The target was a bacterial DUF4406 domain-containing protein.

Target sequence: MGGCKIKERIYISGAITGTFDYIDRFAKAQKRLEEQGYSVINPVSVNSAMPNDTSYEEYMEMAFTMLGMCGSIYMLSGWEKSCGANREYGYALAKDKIIIMEEAE

Starting nanobody, numbered sequentially along its chain: EVQLVESGGGLVQAGGSLRLSCAASGFTSGLKSMYWYRQAPGKEREWVAAINSSGYPAYADSVKGRFTISRDNSKNTVYLQMNSLKPEDTAVYYCNVIVRESGGGYDDYWGQGTQVTVSS

The predicted pose of the binder on its target:
């Protein structure tokens, strides 16, 4: 019954707008996407292991590397307000990644 | 002139199949990802499927296993093979592309849509 499946890999992008509500929003999206069969890269989880002195540009370099590993990007609602998410969106368009939007409300 | 023209819609009984096409013309270079969306009466437009220029597909959960997206890059045409159709698939189906402008920025193009009606 077991078999090796190649899961579609997806990167979560969105605003980091406060203390910890963004952590929950990214985690909920990850759970939903995993339930749909995606292999998920959640940059909030990955970034949490970085030293305190990690710079914004270092985080963005990591983000582009992670996104480069994915065929798709999942844009959380409200992403338009985030500089980082907008840079990720532009990268996804330039690199022909499939863009999937979280439905608002 | 830039155009997206959908075709292949119609009336079909539940369990039936339809194949939609979207022909793109007037674009200066090869298109990147091409998208299918749908909108049922009284509902928000929702994403259905997408395919990048290399043929890598993605699907909304509600259509996985029933719909297959494909493309012919030589014709700038995207297809949606819809099998095991259900009444809830009834909608106007739209083709969509996002194109980088030569002067910077991005343009979002939509077709007129093609009606799909699935009777129970």
């Amino acid at each position: 019954m077991g078999g090796c499946k190649i899961k579609e890999r997806i990167y979560i992008s969105g605003a980091i707008t406060g203390t910890f509500d963004y952590i929950d929003r990214f985690a909920k999206a990850q759970k939903r996407l995993e339930e749909q069969g995606y292999s998920v890269i959640n940059p909030v989880s990955v970034n949490s292991a970085m030293p305190n002195d990690t710079s914004y540009e270092e985080y963005m370099e990591m983000a582009f590397t992670m996104l480069g590993m994915c065929g798709s990007i999942y844009m959380l609602s409200g992403w338009e307000k985030s500089c980082g998410a907008n840079r990720e969106y532009g990268y996804a368009l330039a690199k022909d990644k499939i863009i999937i939007m979280e439905e608002a409300e | 002139e830039v155009q997206l023209v959908e075709s292949g819609g119609g009336l079909v009984q539940a369990g039936g199949s339809l194949r939609l096409s979207c022909a793109a013309s007037g674009f200066t270079s090869g298109l990147k990802s091409m998208y299918w969306y749908r909108q049922a009466p009284g509902k928000e437009r929702e994403w259905v499927a997408a395919i990048n220029s290399s043929g890598y597909p993605a699907y909304a959960d509600s259509v996985k296993g029933r719909f297959t997206i494909s493309r012919d890059n030589s014709k700038n045409t995207v297809y949606l093979q819809m099998n095991s159709l259900k009444p809830e698939d009834t909608a106007v189906y739209y083709c969509n592309v996002i194109v980088r402008e030569s002067g910077g920025g991005y343009d979002d193009y939509w077709g007129q849509g093609t009606q799909v009606t699935v009777s129970s």

All structures and binding effects described here were computed, and none was measured.

## Candidate 1: CDR1

The substitutions G30->P and S33->Q were predicted to improve binding. The binder's S33 had hydrogen-bonded only to target D96. The longer glutamine kept a backbone bond to D96, lay against D96 and K97, and bonded to the backbone of target A92, L93 and K97. Binder N52 also gained a bond to the D96 backbone. Position 30 had no lasting contact either way, so the glutamine's reach was the likelier cause, though it was not isolated. Both substitutions were kept, making this the incumbent, or best design so far.

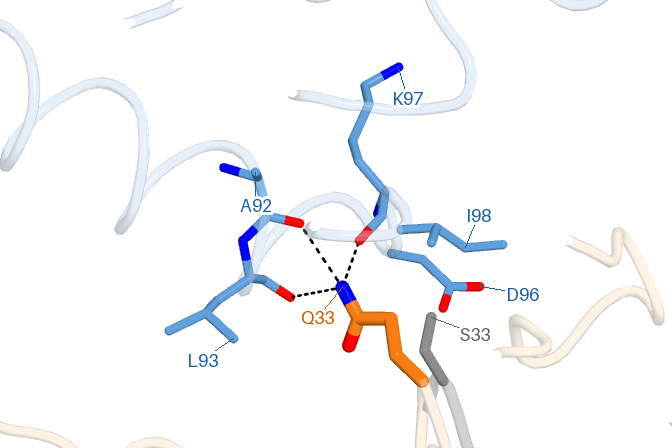
S33->Q beside target A92, L93, D96 and K97, with the old side chain gray, the new one orange and target residues blue. Each close-up shows one of several predicted models, with close polar atoms joined by dashes; only those that persist from model to model count as bonds in the text.

## Candidate 2: CDR1 and CDR2

The variant with Q33->E, A50->W and P57->Q appeared a far weaker binder in the model. It could not be placed reliably, so its contacts were unknown. Glutamate lacks the amide that donates hydrogen bonds to backbone carbonyls, and it would bring negative charge near target D96. Tryptophan may also have been too large where A50 had touched target I98.

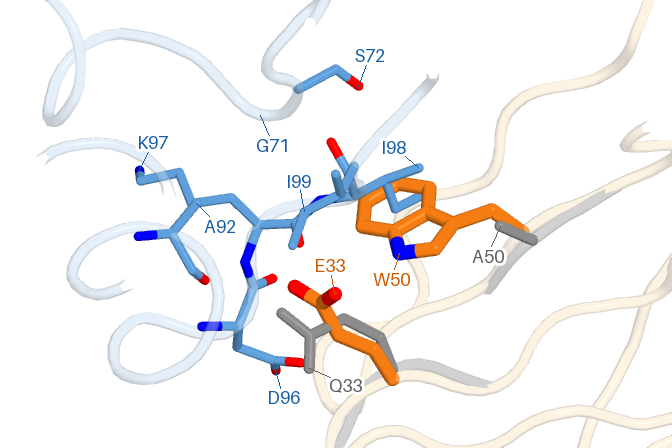
Q33->E and A50->W laid onto the incumbent's pose, near target D96, K97 and I98.

## Candidate 3: Positions 33, 35 and 51

With Q33->V, Y35->W and I51->L, the predicted hold on the target was much looser. No dependable pose emerged. Valine cannot make the glutamine's side-chain hydrogen bonds, and tryptophan lacks the hydroxyl with which Y35 presumably bonded to the backbone of target I99. Either loss could have mattered, whereas I51 had only grazed target I98.

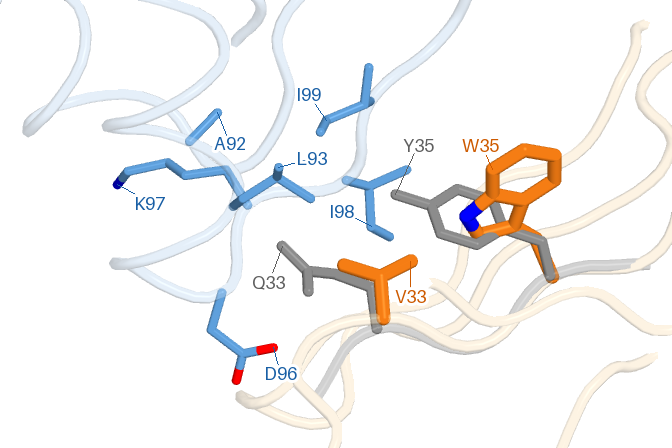
Q33->V and Y35->W laid onto the incumbent's pose, near target D96, K97 and I99.

## Candidate 4: Positions 57 and 58

P57->W with A58->E brought a loss in predicted affinity. W57 reached target K5, while E58 kept alanine's contact with target I98 and added a salt bridge to K5 and a hydrogen bond to target Y38. However, E58 also sat close to target E8. Like-charge repulsion, and the cost of stripping water from a carboxylate, may have outweighed the new bonds.

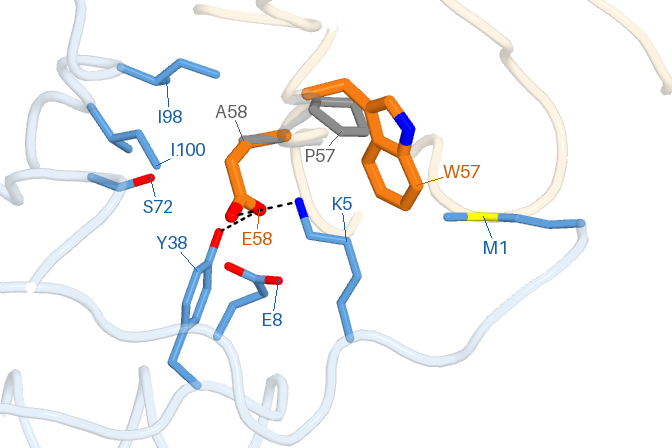
A58->E and P57->W among target K5, E8, Y38 and I98.

## Candidate 5: Positions 52 and 56

Given N52->G and Y56->I, the target was expected to be held far more weakly. The model found no convincing arrangement. N52 had touched target D96 and bonded to its backbone, and Y56 had covered target E8, G71 and I98. Glycine removed the first side chain entirely, and the branched isoleucine may have fitted the second site poorly.

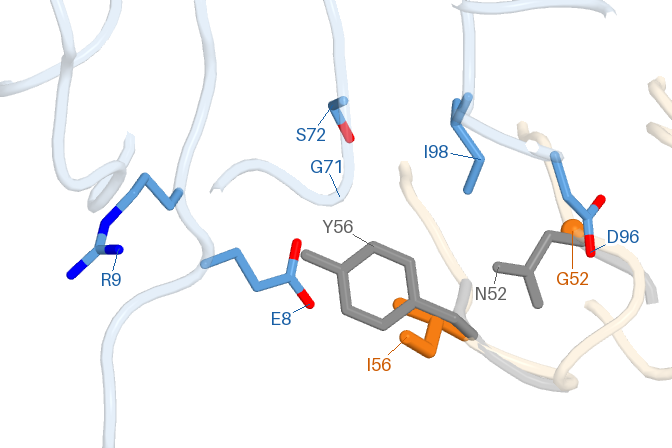
Y56->I and N52->G laid onto the incumbent's pose, near target E8, G71, D96 and I98.

## Candidate 6: Positions 56 and 58

Y56->F and A58->N made the binder far inferior to the incumbent in predicted binding. The pose shifted, leaving F56 only brushing target E8 and I98, and away from G71. N58 hydrogen-bonded to target Y38 and S72, but as in candidate 4, new polar bonds here came with no overall benefit. The site may prefer a nonpolar group.

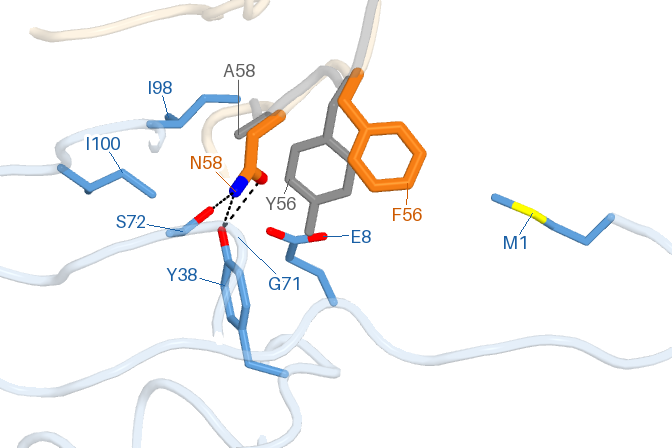
A58->N and Y56->F near target E8, Y38, S72 and I98.

## Candidate 7: CDR2 and CDR3

A58->L and D107->G were predicted to strengthen binding. Alanine had reached only target I98, whereas leucine also met E8, Y38 and I100, plausibly filling a largely hydrophobic hollow. The gain came although binder Q33 and N52 each lost a hydrogen bond to target D96, and Y56 left target G71. Position 107 made no persistent contact before or after, but an indirect effect remained possible. Both substitutions entered the incumbent.

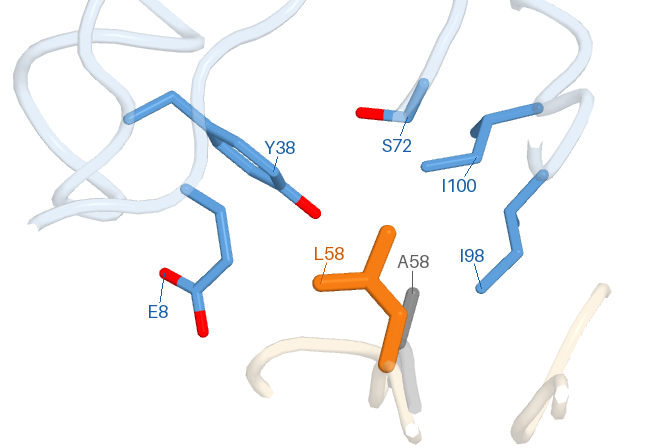
A58->L among target E8, Y38, I98 and I100.

## Candidate 8: Positions 53 and 56

The S53->T, Y56->L variant was modelled as a weaker binder. Threonine preserved serine's hydrogen bonds to target D96 and added close contact, presumably through its methyl group. L56, however, only skimmed target E8, where tyrosine had rested, and binder Y35 lost its packing against target I99. The looser fit may explain the decline.

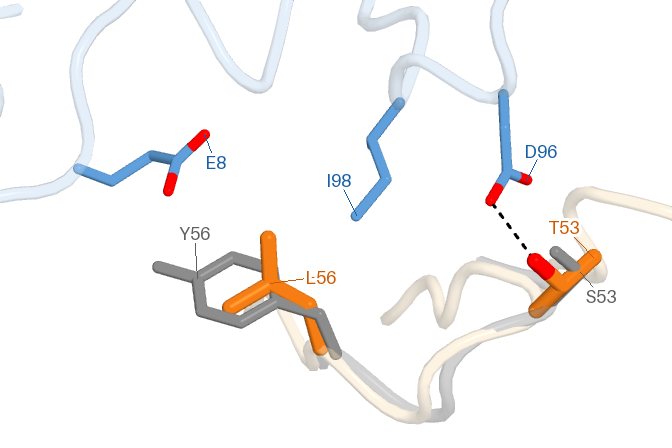
S53->T and Y56->L with target E8, D96 and I98.

## Candidate 9: Positions 33, 56 and 106

With Q33->E, Y56->E and Y106->F, the computed grip was far looser. No trustworthy pose was found. The glutamates replaced neutral residues lying against target D96 and E8, so repulsion was plausible at both sites. Y106 had rested on target G90 and L93, and the effect of removing its hydroxyl could not be separated out.

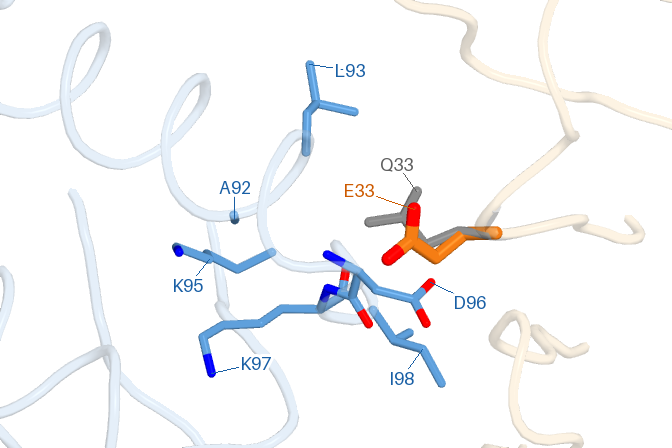
Q33->E laid onto the incumbent's pose, near target A92, D96 and K97.

## Candidate 10: Positions 32, 57 and 98

K32->R, P57->V and I98->Y produced a large drop in predicted affinity. Arginine kept lysine's bonds to the backbone of target L93 and A94 but no longer lay against D96. The binder's Y98 touched target L93 as its isoleucine had, and position 57 stayed peripheral. Binder Y35 lost packing with target I99, while N52 and Y56 regained contacts. These modest changes did not explain so large a drop.

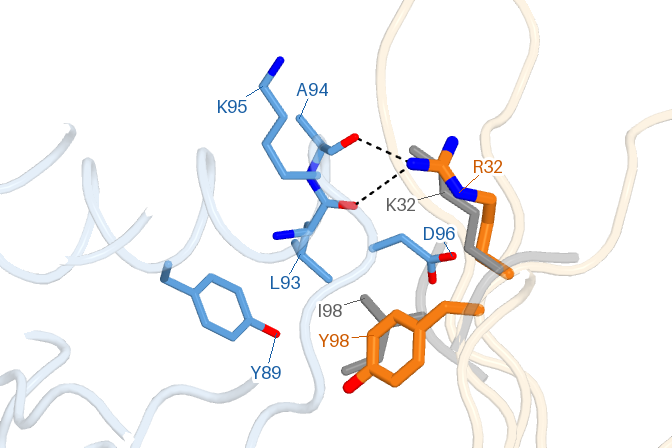
K32->R and I98->Y near target L93, A94 and D96.

## Candidate 11: Positions 53 and 106

S53->T and Y106->F were expected to leave the target less firmly held. T53 again bonded to and touched target D96, and F106 retained tyrosine's contacts with target G90 and L93. The visible loss was binder K32's contact with D96, which gave only a weak clue to the cause.

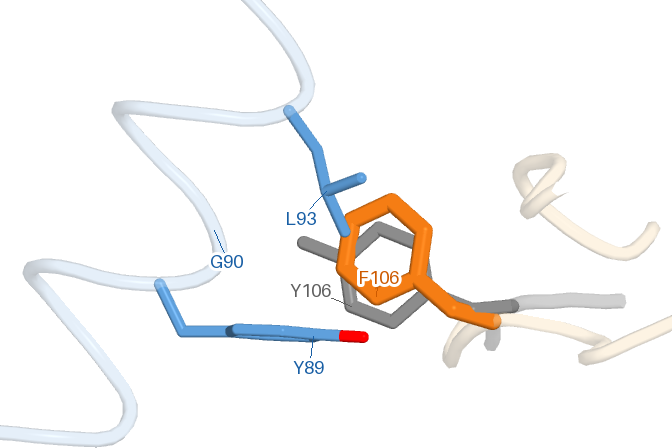
Y106->F beside target Y89, G90 and L93.

## Candidate 12: Positions 53 and 98

S53->T with I98->T fell below the incumbent in predicted binding. T53 behaved as before, but the smaller, more polar threonine at binder position 98 scarcely reached target L93, probably giving up useful hydrophobic contact. Binder K32, Q33 and Y35 also lost packing against target D96, K97 and I99 respectively, although Y106 gained contact with target A94.

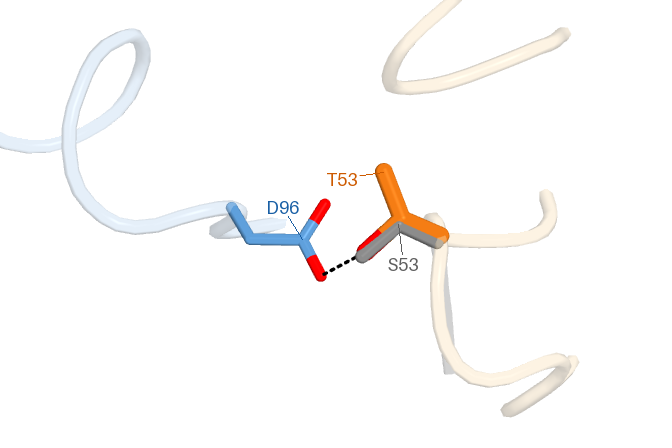
S53->T beside target D96.

## Candidate 13: Positions 53, 56 and 57

S53->T, Y56->L and P57->A together were predicted to improve binding. T53 held target D96, L56 settled against target E8, G71 and I98, and binder N52 recovered its bond to the D96 backbone, though L58 lost target I100.

The only difference from candidate 8 was P57->A, so that substitution turned a loss into a gain in this background. Alanine itself made no lasting contact. Removing proline's rigid ring probably let CDR2 seat the neighbouring leucine better. All three substitutions were carried forward.

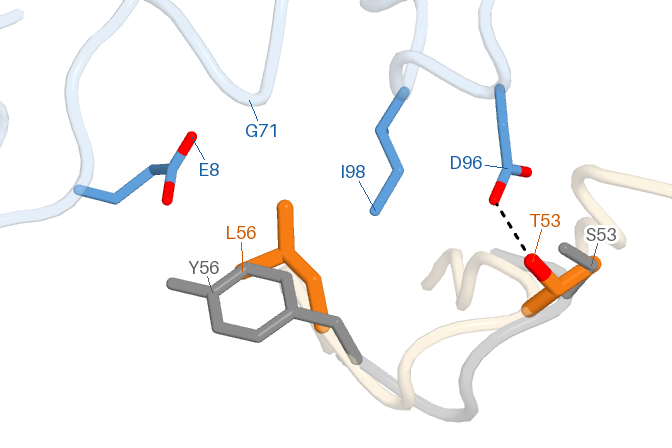
Y56->L and S53->T with target E8, G71, D96 and I98.

## Candidate 14: Positions 35 and 50

The Y35->I, A50->Y variant looked a much weaker binder in the calculation. Its placement was too uncertain to read contacts. Isoleucine could not reproduce Y35's hydrogen bond to the backbone of target I99. Tyrosine at position 50, like the earlier tryptophan, may have crowded target I98.

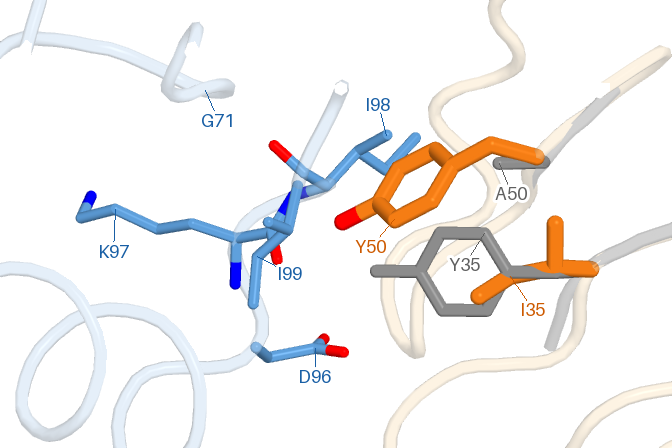
A50->Y and Y35->I laid onto the incumbent's pose, near target I98 and I99.

## Candidate 15: Positions 52 and 58

N52->E and L58->G loosened the predicted hold greatly. No reliable complex was obtained. Glutamate would put negative charge beside target D96, whose backbone the asparagine had bonded to, while glycine would vacate the space leucine had filled among target E8, Y38 and I98.

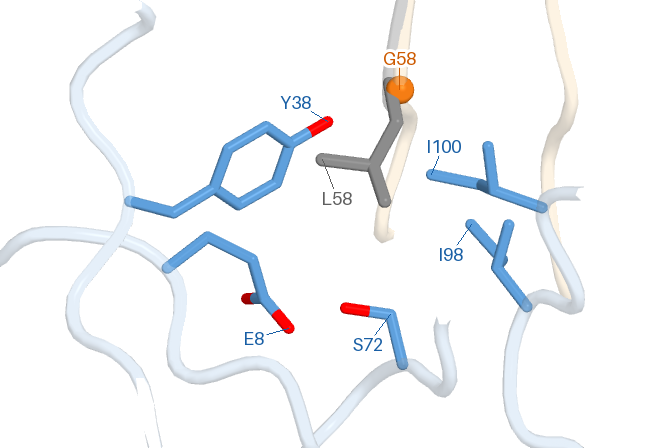
L58->G laid onto the incumbent's pose, near target E8, Y38 and I98.

## Candidate 16: Positions 51 and 58

I51->F and L58->A caused a large loss in computed affinity. Returning to alanine gave up target E8 and Y38, leaving only I98, which fitted the idea that position 58 benefits from hydrophobic bulk. F51 stayed at the margin of the interface, as isoleucine had, but might have disturbed the binder's own core.

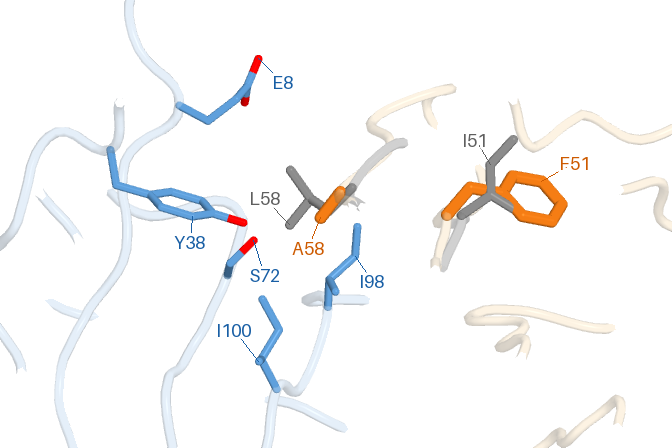
L58->A and I51->F near target E8, Y38 and I98.

## Candidate 17: Positions 56 and 98

With L56->F and I98->F, the target was predicted to be held much more weakly. F56 kept target E8 and I98 but lost G71. The binder's F98 still met target L93 and added Y89. The contacts explained little of the loss, although candidate 10, also aromatic at position 98, had fared similarly.

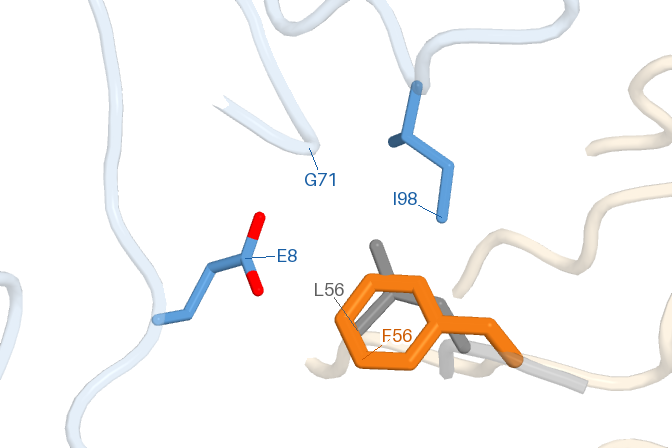
L56->F beside target E8, G71 and I98.

## Candidate 18: Positions 56, 59 and 106

L56->G, Y59->L and Y106->W left the binder far behind the incumbent in expected binding. Glycine abandoned target E8 and G71 and hardly met I98, and binder N52 lost its bond to the backbone of target D96. Position 59 only brushed target Y38 either way. W106 extended from target L93 to A94, apparently too little to compensate.

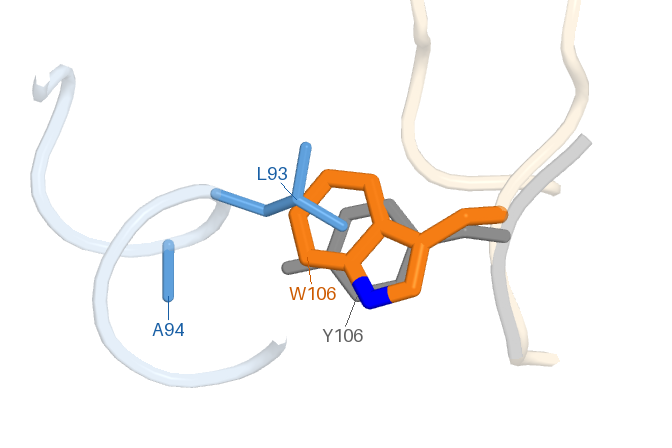
Y106->W beside target L93 and A94.

## Candidate 19: Positions 33, 52 and 56

Q33->N, N52->S and L56->Y were predicted to worsen binding greatly. The shorter N33 bonded to the backbone of target K97 but no longer reached A92, and S52 lost its hold on target D96 and I98. Y56 gained a hydrogen bond to target E8 but left G71. Binder K32 and T53 also lost contacts. Shortening both amides probably unravelled the network around D96.

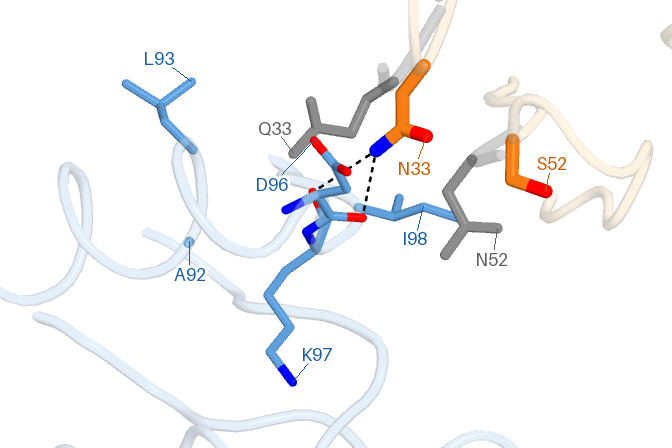
Q33->N and N52->S near target A92, D96, K97 and I98.

## The best design and what the target favored

Candidate 13 was the best overall, with a confidently modelled interface and far better predicted binding than the start. It carried G30->P, S33->Q, S53->T, Y56->L, P57->A, A58->L and D107->G.

Final sequence: EVQLVESGGGLVQAGGSLRLSCAASGFTSPLKQMYWYRQAPGKEREWVAAINTSGLALYADSVKGRFTISRDNSKNTVYLQMNSLKPEDTAVYYCNVIVRESGGGYGDYWGQGTQVTVSS

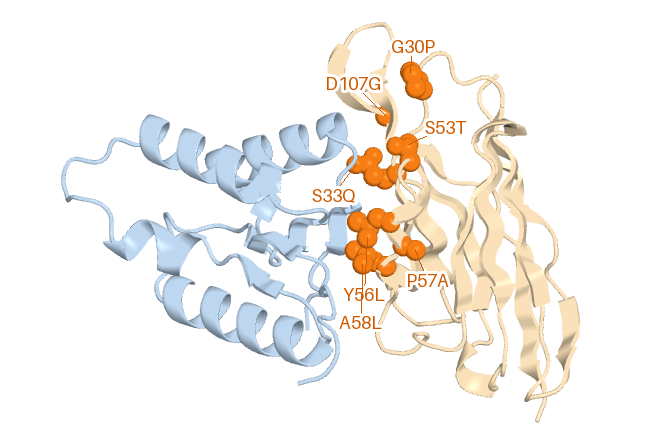
The final complex, with the target pale blue, the binder pale orange and side chains that differ from the start as orange spheres.

The predictions favored hydrogen-bonding side chains long enough to reach the target's backbone from A92 to I99: lysine at binder position 32, glutamine at 33, tyrosine at 35 and asparagine at 52. Serine or threonine at 53 engaged target D96.

Around target I98, they favored well-fitted nonpolar groups: a small alanine at binder position 50, leucine at 58, and leucine at 56 when paired with alanine at 57. Binder I98 and Y106 covered target L93. Framework W47 met target I100, and D61 and K64 met target Q36, but these were never varied.

The predictions argued against acidic residues near target D96 or E8, shorter side chains at binder positions 33 and 52, aromatic rings at 50 and 98, and glycine at 56 or 58. Because substitutions always came in groups, these preferences remain inferences rather than proven single-residue effects.